Interviewer: The target is a HIT family protein from Actinomycetes: MDTRDRDNDCPFDAEAIRSSEFAGTDHFAAIYNVAPIVPGHSLVVPREHLTSLLDLDPSRQAGFFGFARHVTRFLLAEFSATGFDWIIQDGQDAGQTVCHLHLHVIPRWKGDLPEPGDWYTRLRLPLGETGNGPVDSRARTRLSEEKLQTVVTTLAGRIRAWAS

The starting minibinder is: GKFEIDRAENVPSESAVLMLIFQAFLEVGVSLSAAREVFEEIMDELDESDDGDVVTVEENFENNDDVDIDMEFTASKDDDGEYKLRIEVEKN

The two are predicted to dock like this:
Amino acid sequence: MDTRDRDNDCPFDAEAIRSSEFAGTDHFAAIYNVAPIVPGHSLVVPREHLTSLLDLDPSRQAGFFGFARHVTRFLLAEFSATGFDWIIQDGQDAGQTVCHLHLHVIPRWKGDLPEPGDWYTRLRLPLGETGNGPVDSRARTRLSEEKLQTVVTTLAGRIRAWAS
Amino acid sequence: GKFEIDRAENVPSESAVLMLIFQAFLEVGVSLSAAREVFEEIMDELDESDDGDVVTVEENFENNDDVDIDMEFTASKDDDGEYKLRIEVEKN
Repeated sequence: MDTRDRDNDCPFDAEAIRSSEFAGTDHFAAIYNVAPIVPGHSLVVPREHLTSLLDLDPSRQAGFFGFARHVTRFLLAEFSATGFDWIIQDGQDAGQTVCHLHLHVIPRWKGDLPEPGDWYTRLRLPLGETGNGPVDSRARTRLSEEKLQTVVTTLAGRIRAWAS
Repeated sequence: GKFEIDRAENVPSESAVLMLIFQAFLEVGVSLSAAREVFEEIMDELDESDDGDVVTVEENFENNDDVDIDMEFTASKDDDGEYKLRIEVEKN
């Protein structure tokens, strides 16, 4: 079963952000995706609960994208990636299912997916079960809490070393 | 004990092989520079082997928490350029 938390509860509350965050500023966090479509698939989010990019205070917009650029440069270096996608799905009709603004940062490599556009299809797959694929292999596997913490701890150490 | 990771996949490119290796190393807290070195070793051995031949690479690392990690990679490349990769990882 999936999670009923998709309905109205925001999964990016302060505790959830801190538990998945590998980098941040006072206003923004970079968190690792619990069901990444490729290694390094991360999210950049405001710590404040905002549903839409259009609700982000203009005084913070440069900081949001500046931080996202910083995180993106790190991920490309760390994962030896040669490209990236930035995606915001804003609004239900655009496919937004989590009511908290999040910018996907997806590292890319030549030949990483069967076709370059397959990131979209992969992103739309339903979340699967932790550590055990469903009978239908068309779901994204969740990292266990332990593996997610290992990933987050590793990336947190690496980005601090990279930035200094 | 039980393997921390036990995965086998058919993938269409060297980049996809590298991605699977990166994911495994990241999940057990070993550096991605080490992952790249293992990837290059696997590719070098495959280049020196005949199509369909299986190569095996075994490595031991300490992860970020000073835990010993034993890793075994089994790989082959077929006539069509498709790769098979099996990754087995055990924490000690």

Designer: All structures and outcomes here are computed predictions, with no measured affinities behind them.

Interviewer: The first mutant carries S33T, N64V and E88I. Binder loop residue N64 hydrogen-bonds to target T154, while S33 and E88 have no lasting contact. What happens?

Designer: Predicted affinity increases, making this the running best. V64 rests against target T154, T33 grazes target R158, and I88 stays out of the interface. Valine may suit threonine's methyl group, though the gain belongs to all three mutations together.

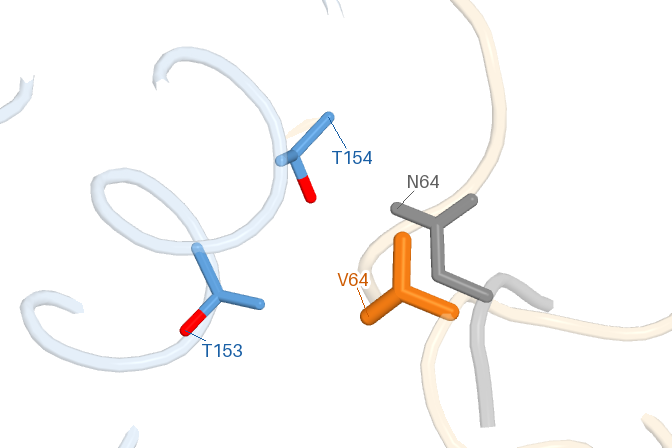
N64V beside target T153 and T154, with the old side chain gray, the new one orange and target residues blue. Only one of the repeated predictions is pictured each time, with dashes for its possible hydrogen bonds; the text follows the consensus of the predictions, so the two can differ.

Interviewer: What about S15M and E27D, in the binder's first helix? S15 hydrogen-bonds to the backbone of target K110, and E27 lies against target L143 and forms a salt bridge with K147.

Designer: Predicted affinity decreases sharply. M15 meets target W109 and D112 but cannot make serine's hydrogen bond. The shorter D27 keeps the salt bridge without reaching L143. The binder also repositions, suggesting that these anchors help set its placement.

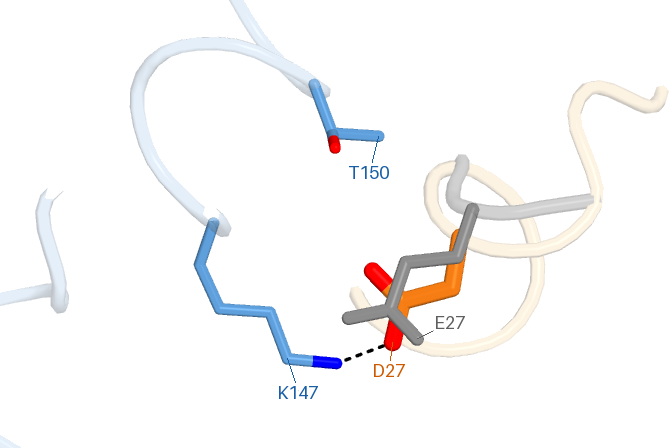
E27D near target K147 and T150, with the old binder overlaid on the new pose.

Interviewer: Next come R7I, S13T and R36K. Binder R7 sits near the like-charged target K147, S13 hydrogen-bonds to the backbone of target G111, and R36 bonds to target S80 and the E78 backbone.

Designer: Predicted affinity increases, and all three join the running best. T13 and K36 keep the bonds to G111 and S80. I7 makes no steady contact, while binder E4 gains a salt bridge to K147. Relief of charge repulsion is a plausible contributor.

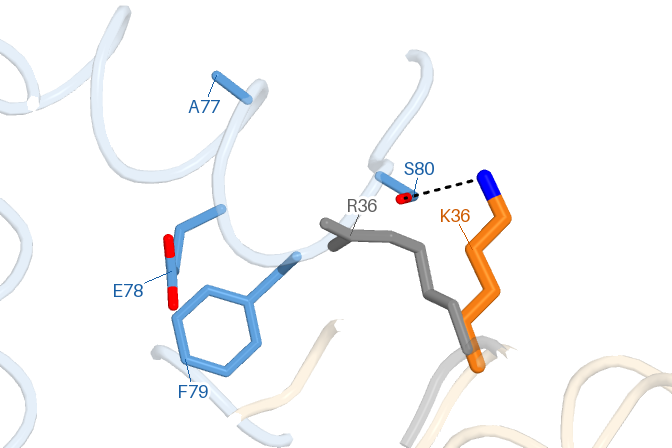
R36K with target A77, E78, F79 and S80.

Interviewer: Suppose we add T13N, M19F and L32Y. Binder T13 bonds to target G111, M19 nestles among target V38, P39, W109 and D112, and L32, in the second helix, leans on target E78 and F79.

Designer: There is a large decrease in predicted affinity, and the binder cannot be placed reliably. With no contacts to read, I can only suspect that rigid rings crowd spaces suited to methionine and leucine.

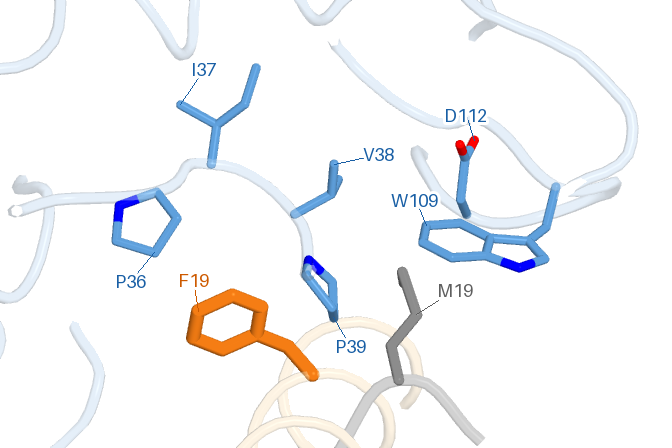
M19F amid target P36, I37, V38, P39, W109 and D112.

Interviewer: And M19Q with K36R and E45K? Binder M19 fills that same patch, K36 bonds to target S80, and E45 has no regular partner.

Designer: Predicted affinity decreases steeply. Q19 bonds to the backbone of target D112 but loses V38, R36 only brushes S80, and K45 stays clear. An amide may be a poor replacement for methionine on this largely nonpolar patch.

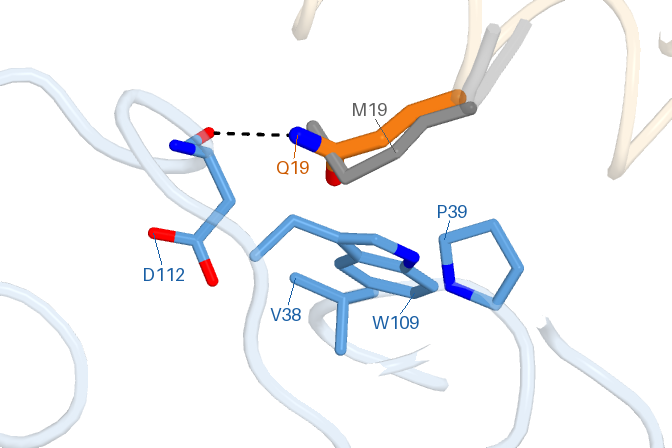
M19Q with target V38, P39, W109 and D112.

Interviewer: How do L26I and E27R fare? Binder L26 contacts target F79 and V151, and E27 pairs with target K147.

Designer: They decrease predicted affinity. I26 trades F79 for target P39 and L143, and R27 makes only glancing contacts. The binder settles differently, losing the backbone bonds made by its T13 and S15. Putting a positive charge where an acid met K147 probably contributes.

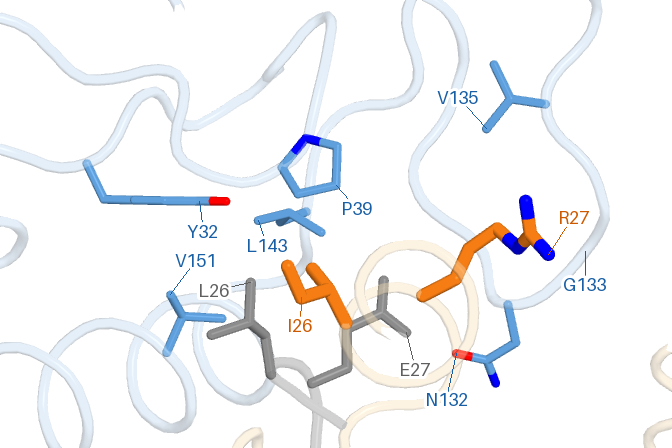
L26I and E27R with target Y32, P39, N132, G133, V135, L143 and V151.

Interviewer: Take K2R, F22L and T33I. Binder K2 skims target E146, F22 sits against target P39, F79 and W109, and T33 grazes target R158.

Designer: Predicted affinity decreases. R2 gains a salt bridge to E146 and I33 still grazes R158, but L22 loses P39. Leucine may fill this site less well, at a cost the new charge pair does not cover.

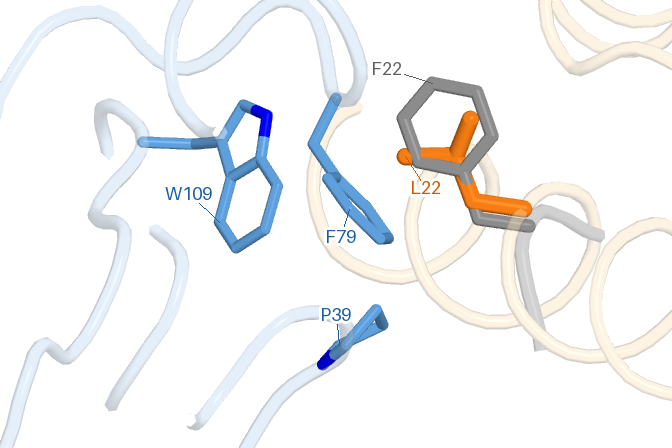
F22L with target P39, F79 and W109.

Interviewer: What of L26N, E27W and G29S? Binder L26 touches target F79 and V151, E27 touches target L143 and K147, and loop residue G29 lightly meets target T150 and T154.

Designer: The decrease in predicted affinity is large, with no dependable binding arrangement. Putting an amide on a greasy surface while removing a salt bridge could explain it, but there are no contacts to confirm that.

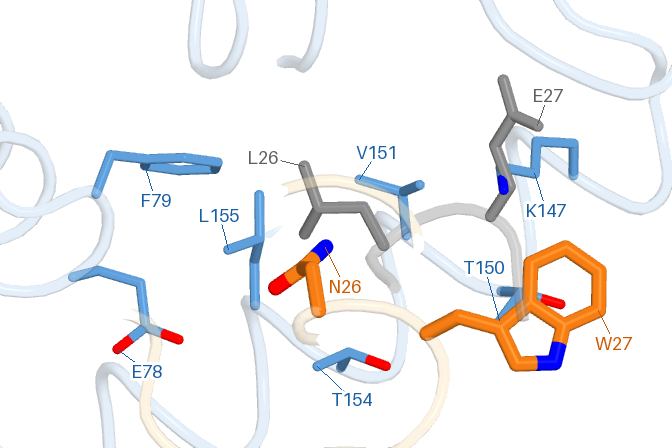
L26N and E27W with target E78, F79, K147, T150, V151, T154 and L155.

Interviewer: Now K2E and L32H. Binder K2 is at the edge of target E146, and L32 lies across target E78 and F79.

Designer: Predicted affinity decreases greatly. E2 puts an acid near an acid. H32 hydrogen-bonds to E78 but leaves F79, and binder K36 loses its bond to target S80. Both repulsion and lost nonpolar contact are likely costs.

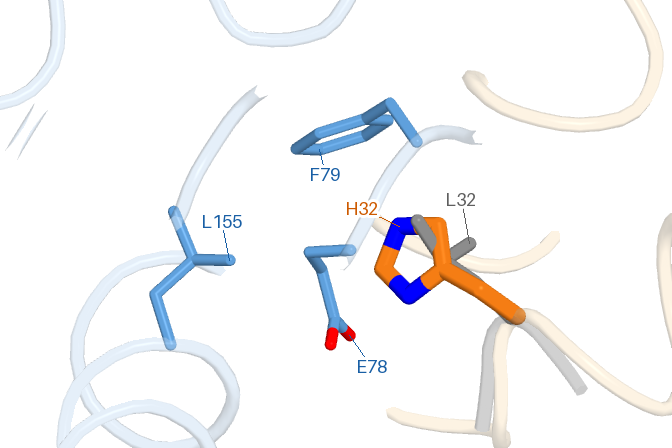
L32H with target E78, F79 and L155.

Interviewer: Consider T13R, L26M and V64L. Binder T13 bonds to the target's G111 backbone, L26 meets target F79 and V151, and V64 now rests on target T153.

Designer: This mutant shows a steep decrease in predicted affinity. R13 swaps its backbone bond for a salt bridge to target D136, M26 adds target Y32, and L64 moves to target R158. Binder S15 switches from target K110 to G111, and K36 releases target S80. The longer side chains may gain partners by disturbing the existing fit.

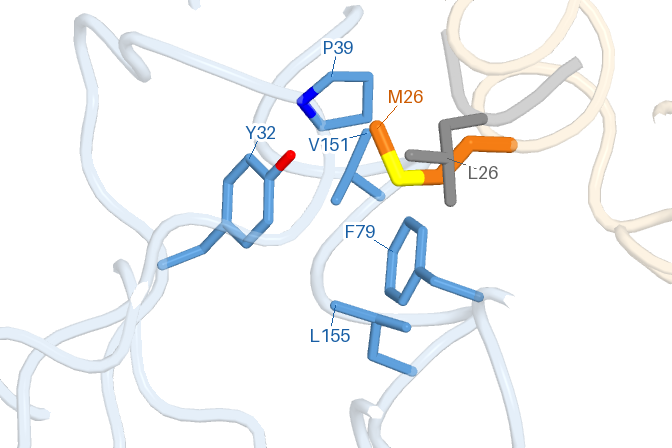
L26M with target Y32, P39, F79, V151 and L155.

Interviewer: What follows from F22Y, V28S and G29N? Binder F22 contacts target P39, F79 and W109, while V28 and G29 both skim target T150, and G29 also T154.

Designer: Predicted affinity decreases by a wide margin. Y22 keeps those partners and adds a bond to the F79 backbone, S28 loses contact, and N29 grazes T154. The binder moves, breaking the original bonds of its T13 and S15. Accommodating the longer tyrosine or replacing the flexible glycine might cause that movement.

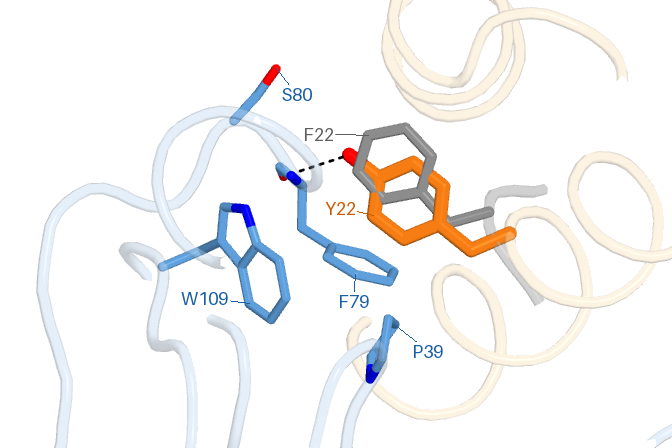
F22Y with target P39, F79, S80 and W109.

Interviewer: How about smaller side chains, with F22L, L32A and T33A? Binder F22 and L32 share target F79, and T33 brushes target R158.

Designer: Predicted affinity decreases. L22 and A32 keep the old partners, and A33 stays peripheral. However, binder L26 loses target V151, K36 loses target S80, and K91 loses its salt bridge to target E146. Less bulk around F79 may loosen the wider interface.

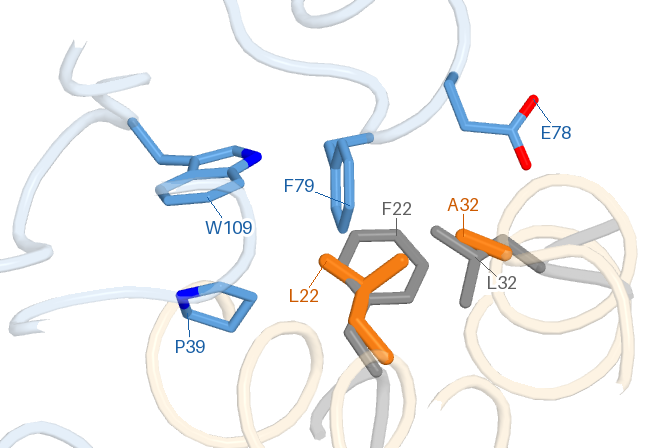
F22L and L32A with target P39, E78, F79 and W109.

Interviewer: Then A16F, F22Q and L26M? Binder A16 just reaches target G111, F22 lies against target P39, F79 and W109, and L26 against target F79 and V151.

Designer: Predicted affinity decreases heavily, and no trustworthy placement emerges. A bulky ring might clash with the target loop around G111, but these three mutations cannot be judged separately.

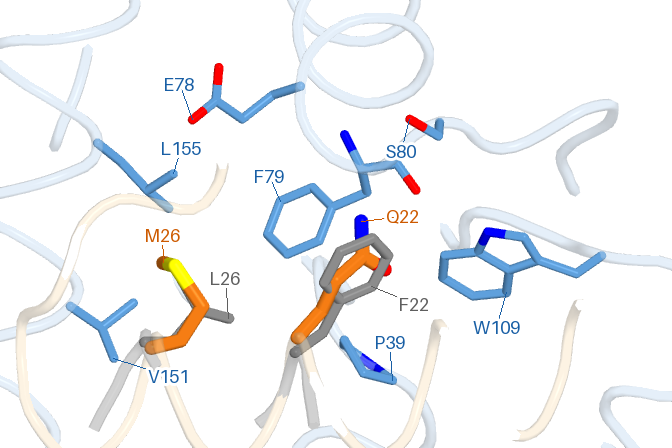
L26M and F22Q with target P39, E78, F79, S80, W109, V151 and L155.

Interviewer: What do E27L, V28T and L32I do? Binder E27 pairs with target K147, V28 grazes target T150, and L32 covers target E78 and F79.

Designer: They bring a decrease in predicted affinity. L27 makes only light contacts, T28 still grazes T150, and I32 misses F79. Binder E4 also loses its salt bridge to K147, so leaving that lysine without either acid probably hurts.

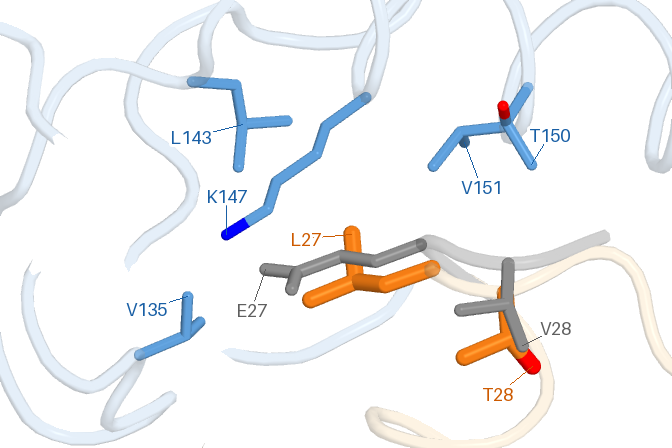
E27L and V28T with target V135, L143, K147, T150 and V151.

Interviewer: Another mutant combines S15P, K36I and K91Q. Binder S15 bonds to the target's K110 backbone, K36 bonds to target S80, and K91 forms a salt bridge with target E146.

Designer: Predicted affinity decreases drastically, leaving the binder's position uncertain. Each mutation removes a group that made a polar link, and their combined loss is a reasonable guess at the cause.

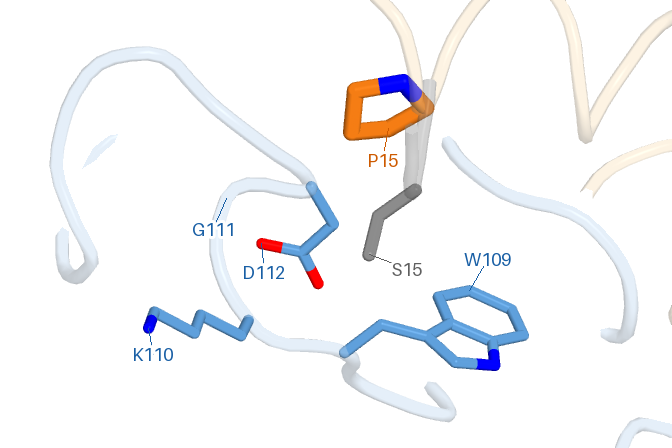
S15P with target W109, K110, G111 and D112.

Interviewer: And M19L, E27R and L32Y? Binder M19 sits among target V38, P39, W109 and D112, E27 pairs with target K147, and L32 meets target E78 and F79.

Designer: Predicted affinity decreases markedly, and no reliable complex forms in the model. R27 and Y32 each appeared in an earlier unfavorable mutant, so the branched L19 need not be responsible.

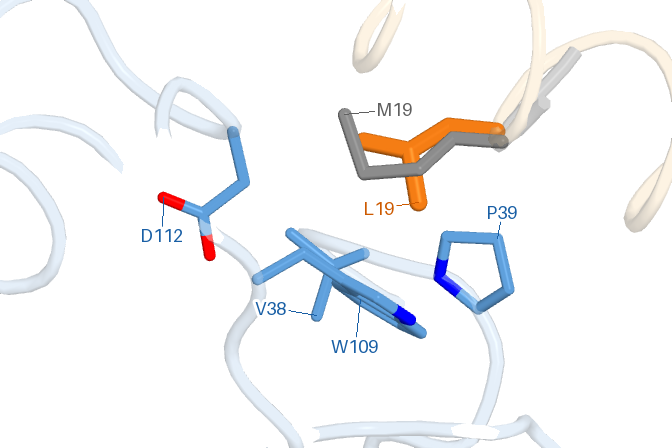
M19L with target V38, P39, W109 and D112.

Interviewer: What about A16Q with F22Q? Binder A16 lightly touches target G111, and F22 rests against target P39, F79 and W109.

Designer: Predicted affinity increases greatly, giving a new running best. Q16 hydrogen-bonds to the backbones of target G111 and D112. Q22 stays against P39 and F79 and bonds to the F79 backbone. Binder T33 gains a bond to target R158, while K36 loses target S80. Flexible glutamines seem able to reach backbone groups without displacing the binder, which tyrosine at 22 may not manage. Q22 fared badly alongside F16 and M26, so context matters, and neither glutamine earns the credit alone.

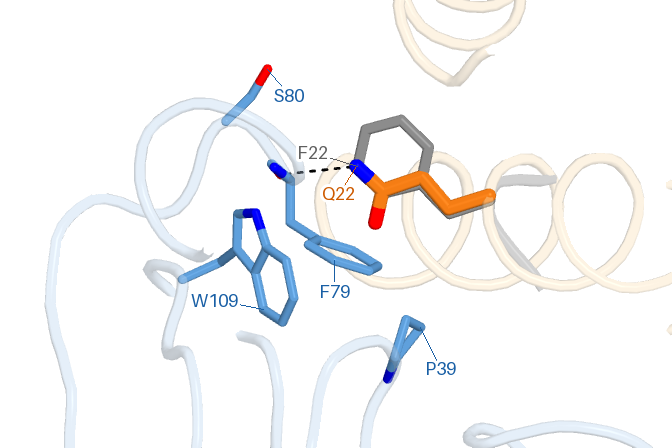
F22Q with target P39, F79, S80 and W109.

Interviewer: Which design is best overall?

Designer: That one, with predicted affinity far above the start and a confidently modelled interface. It carries R7I, S13T, A16Q, F22Q, S33T, R36K, N64V and E88I: GKFEIDIAENVPTESQVLMLIQQAFLEVGVSLTAAKEVFEEIMDELDESDDGDVVTVEENFENVDDVDIDMEFTASKDDDGEYKLRIIVEKN

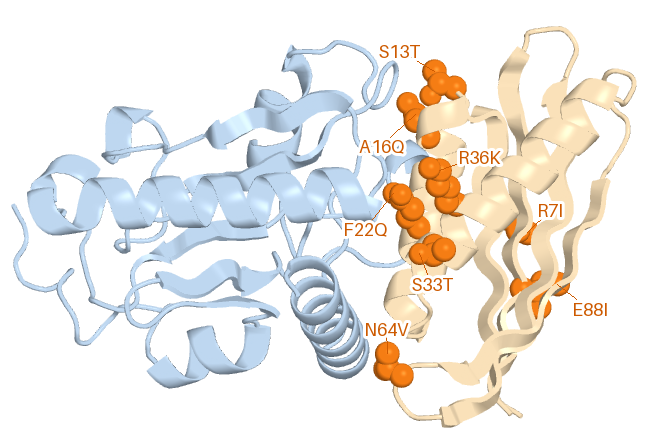
The final complex, with the target pale blue, the binder pale orange and side chains that differ from the start as orange spheres.

Interviewer: So what does this target want from a binder?

Designer: The predictions favor a nonpolar core with well-placed hydrogen bonds. Binder M19 covers target V38, P39 and W109, while leucines at 26 and 32 flank target F79, and V64 rests on target T153 and T154. Small hydroxyl side chains at binder 13 and 15, with glutamines at 16 and 22, bond to the target backbone at K110 to D112 and at F79. Binder T33 bonds to target R158, and glutamates at 4 and 27 complement target K147.

Since mutations came in groups, the warnings are tentative. The predictions disfavor polar replacements at binder 19, 26 and 32, rings at 16, 19 and 32, positive charge near target K147, and an added acid near target E146. They also caution against gaining a new contact at the expense of the existing backbone hydrogen bonds.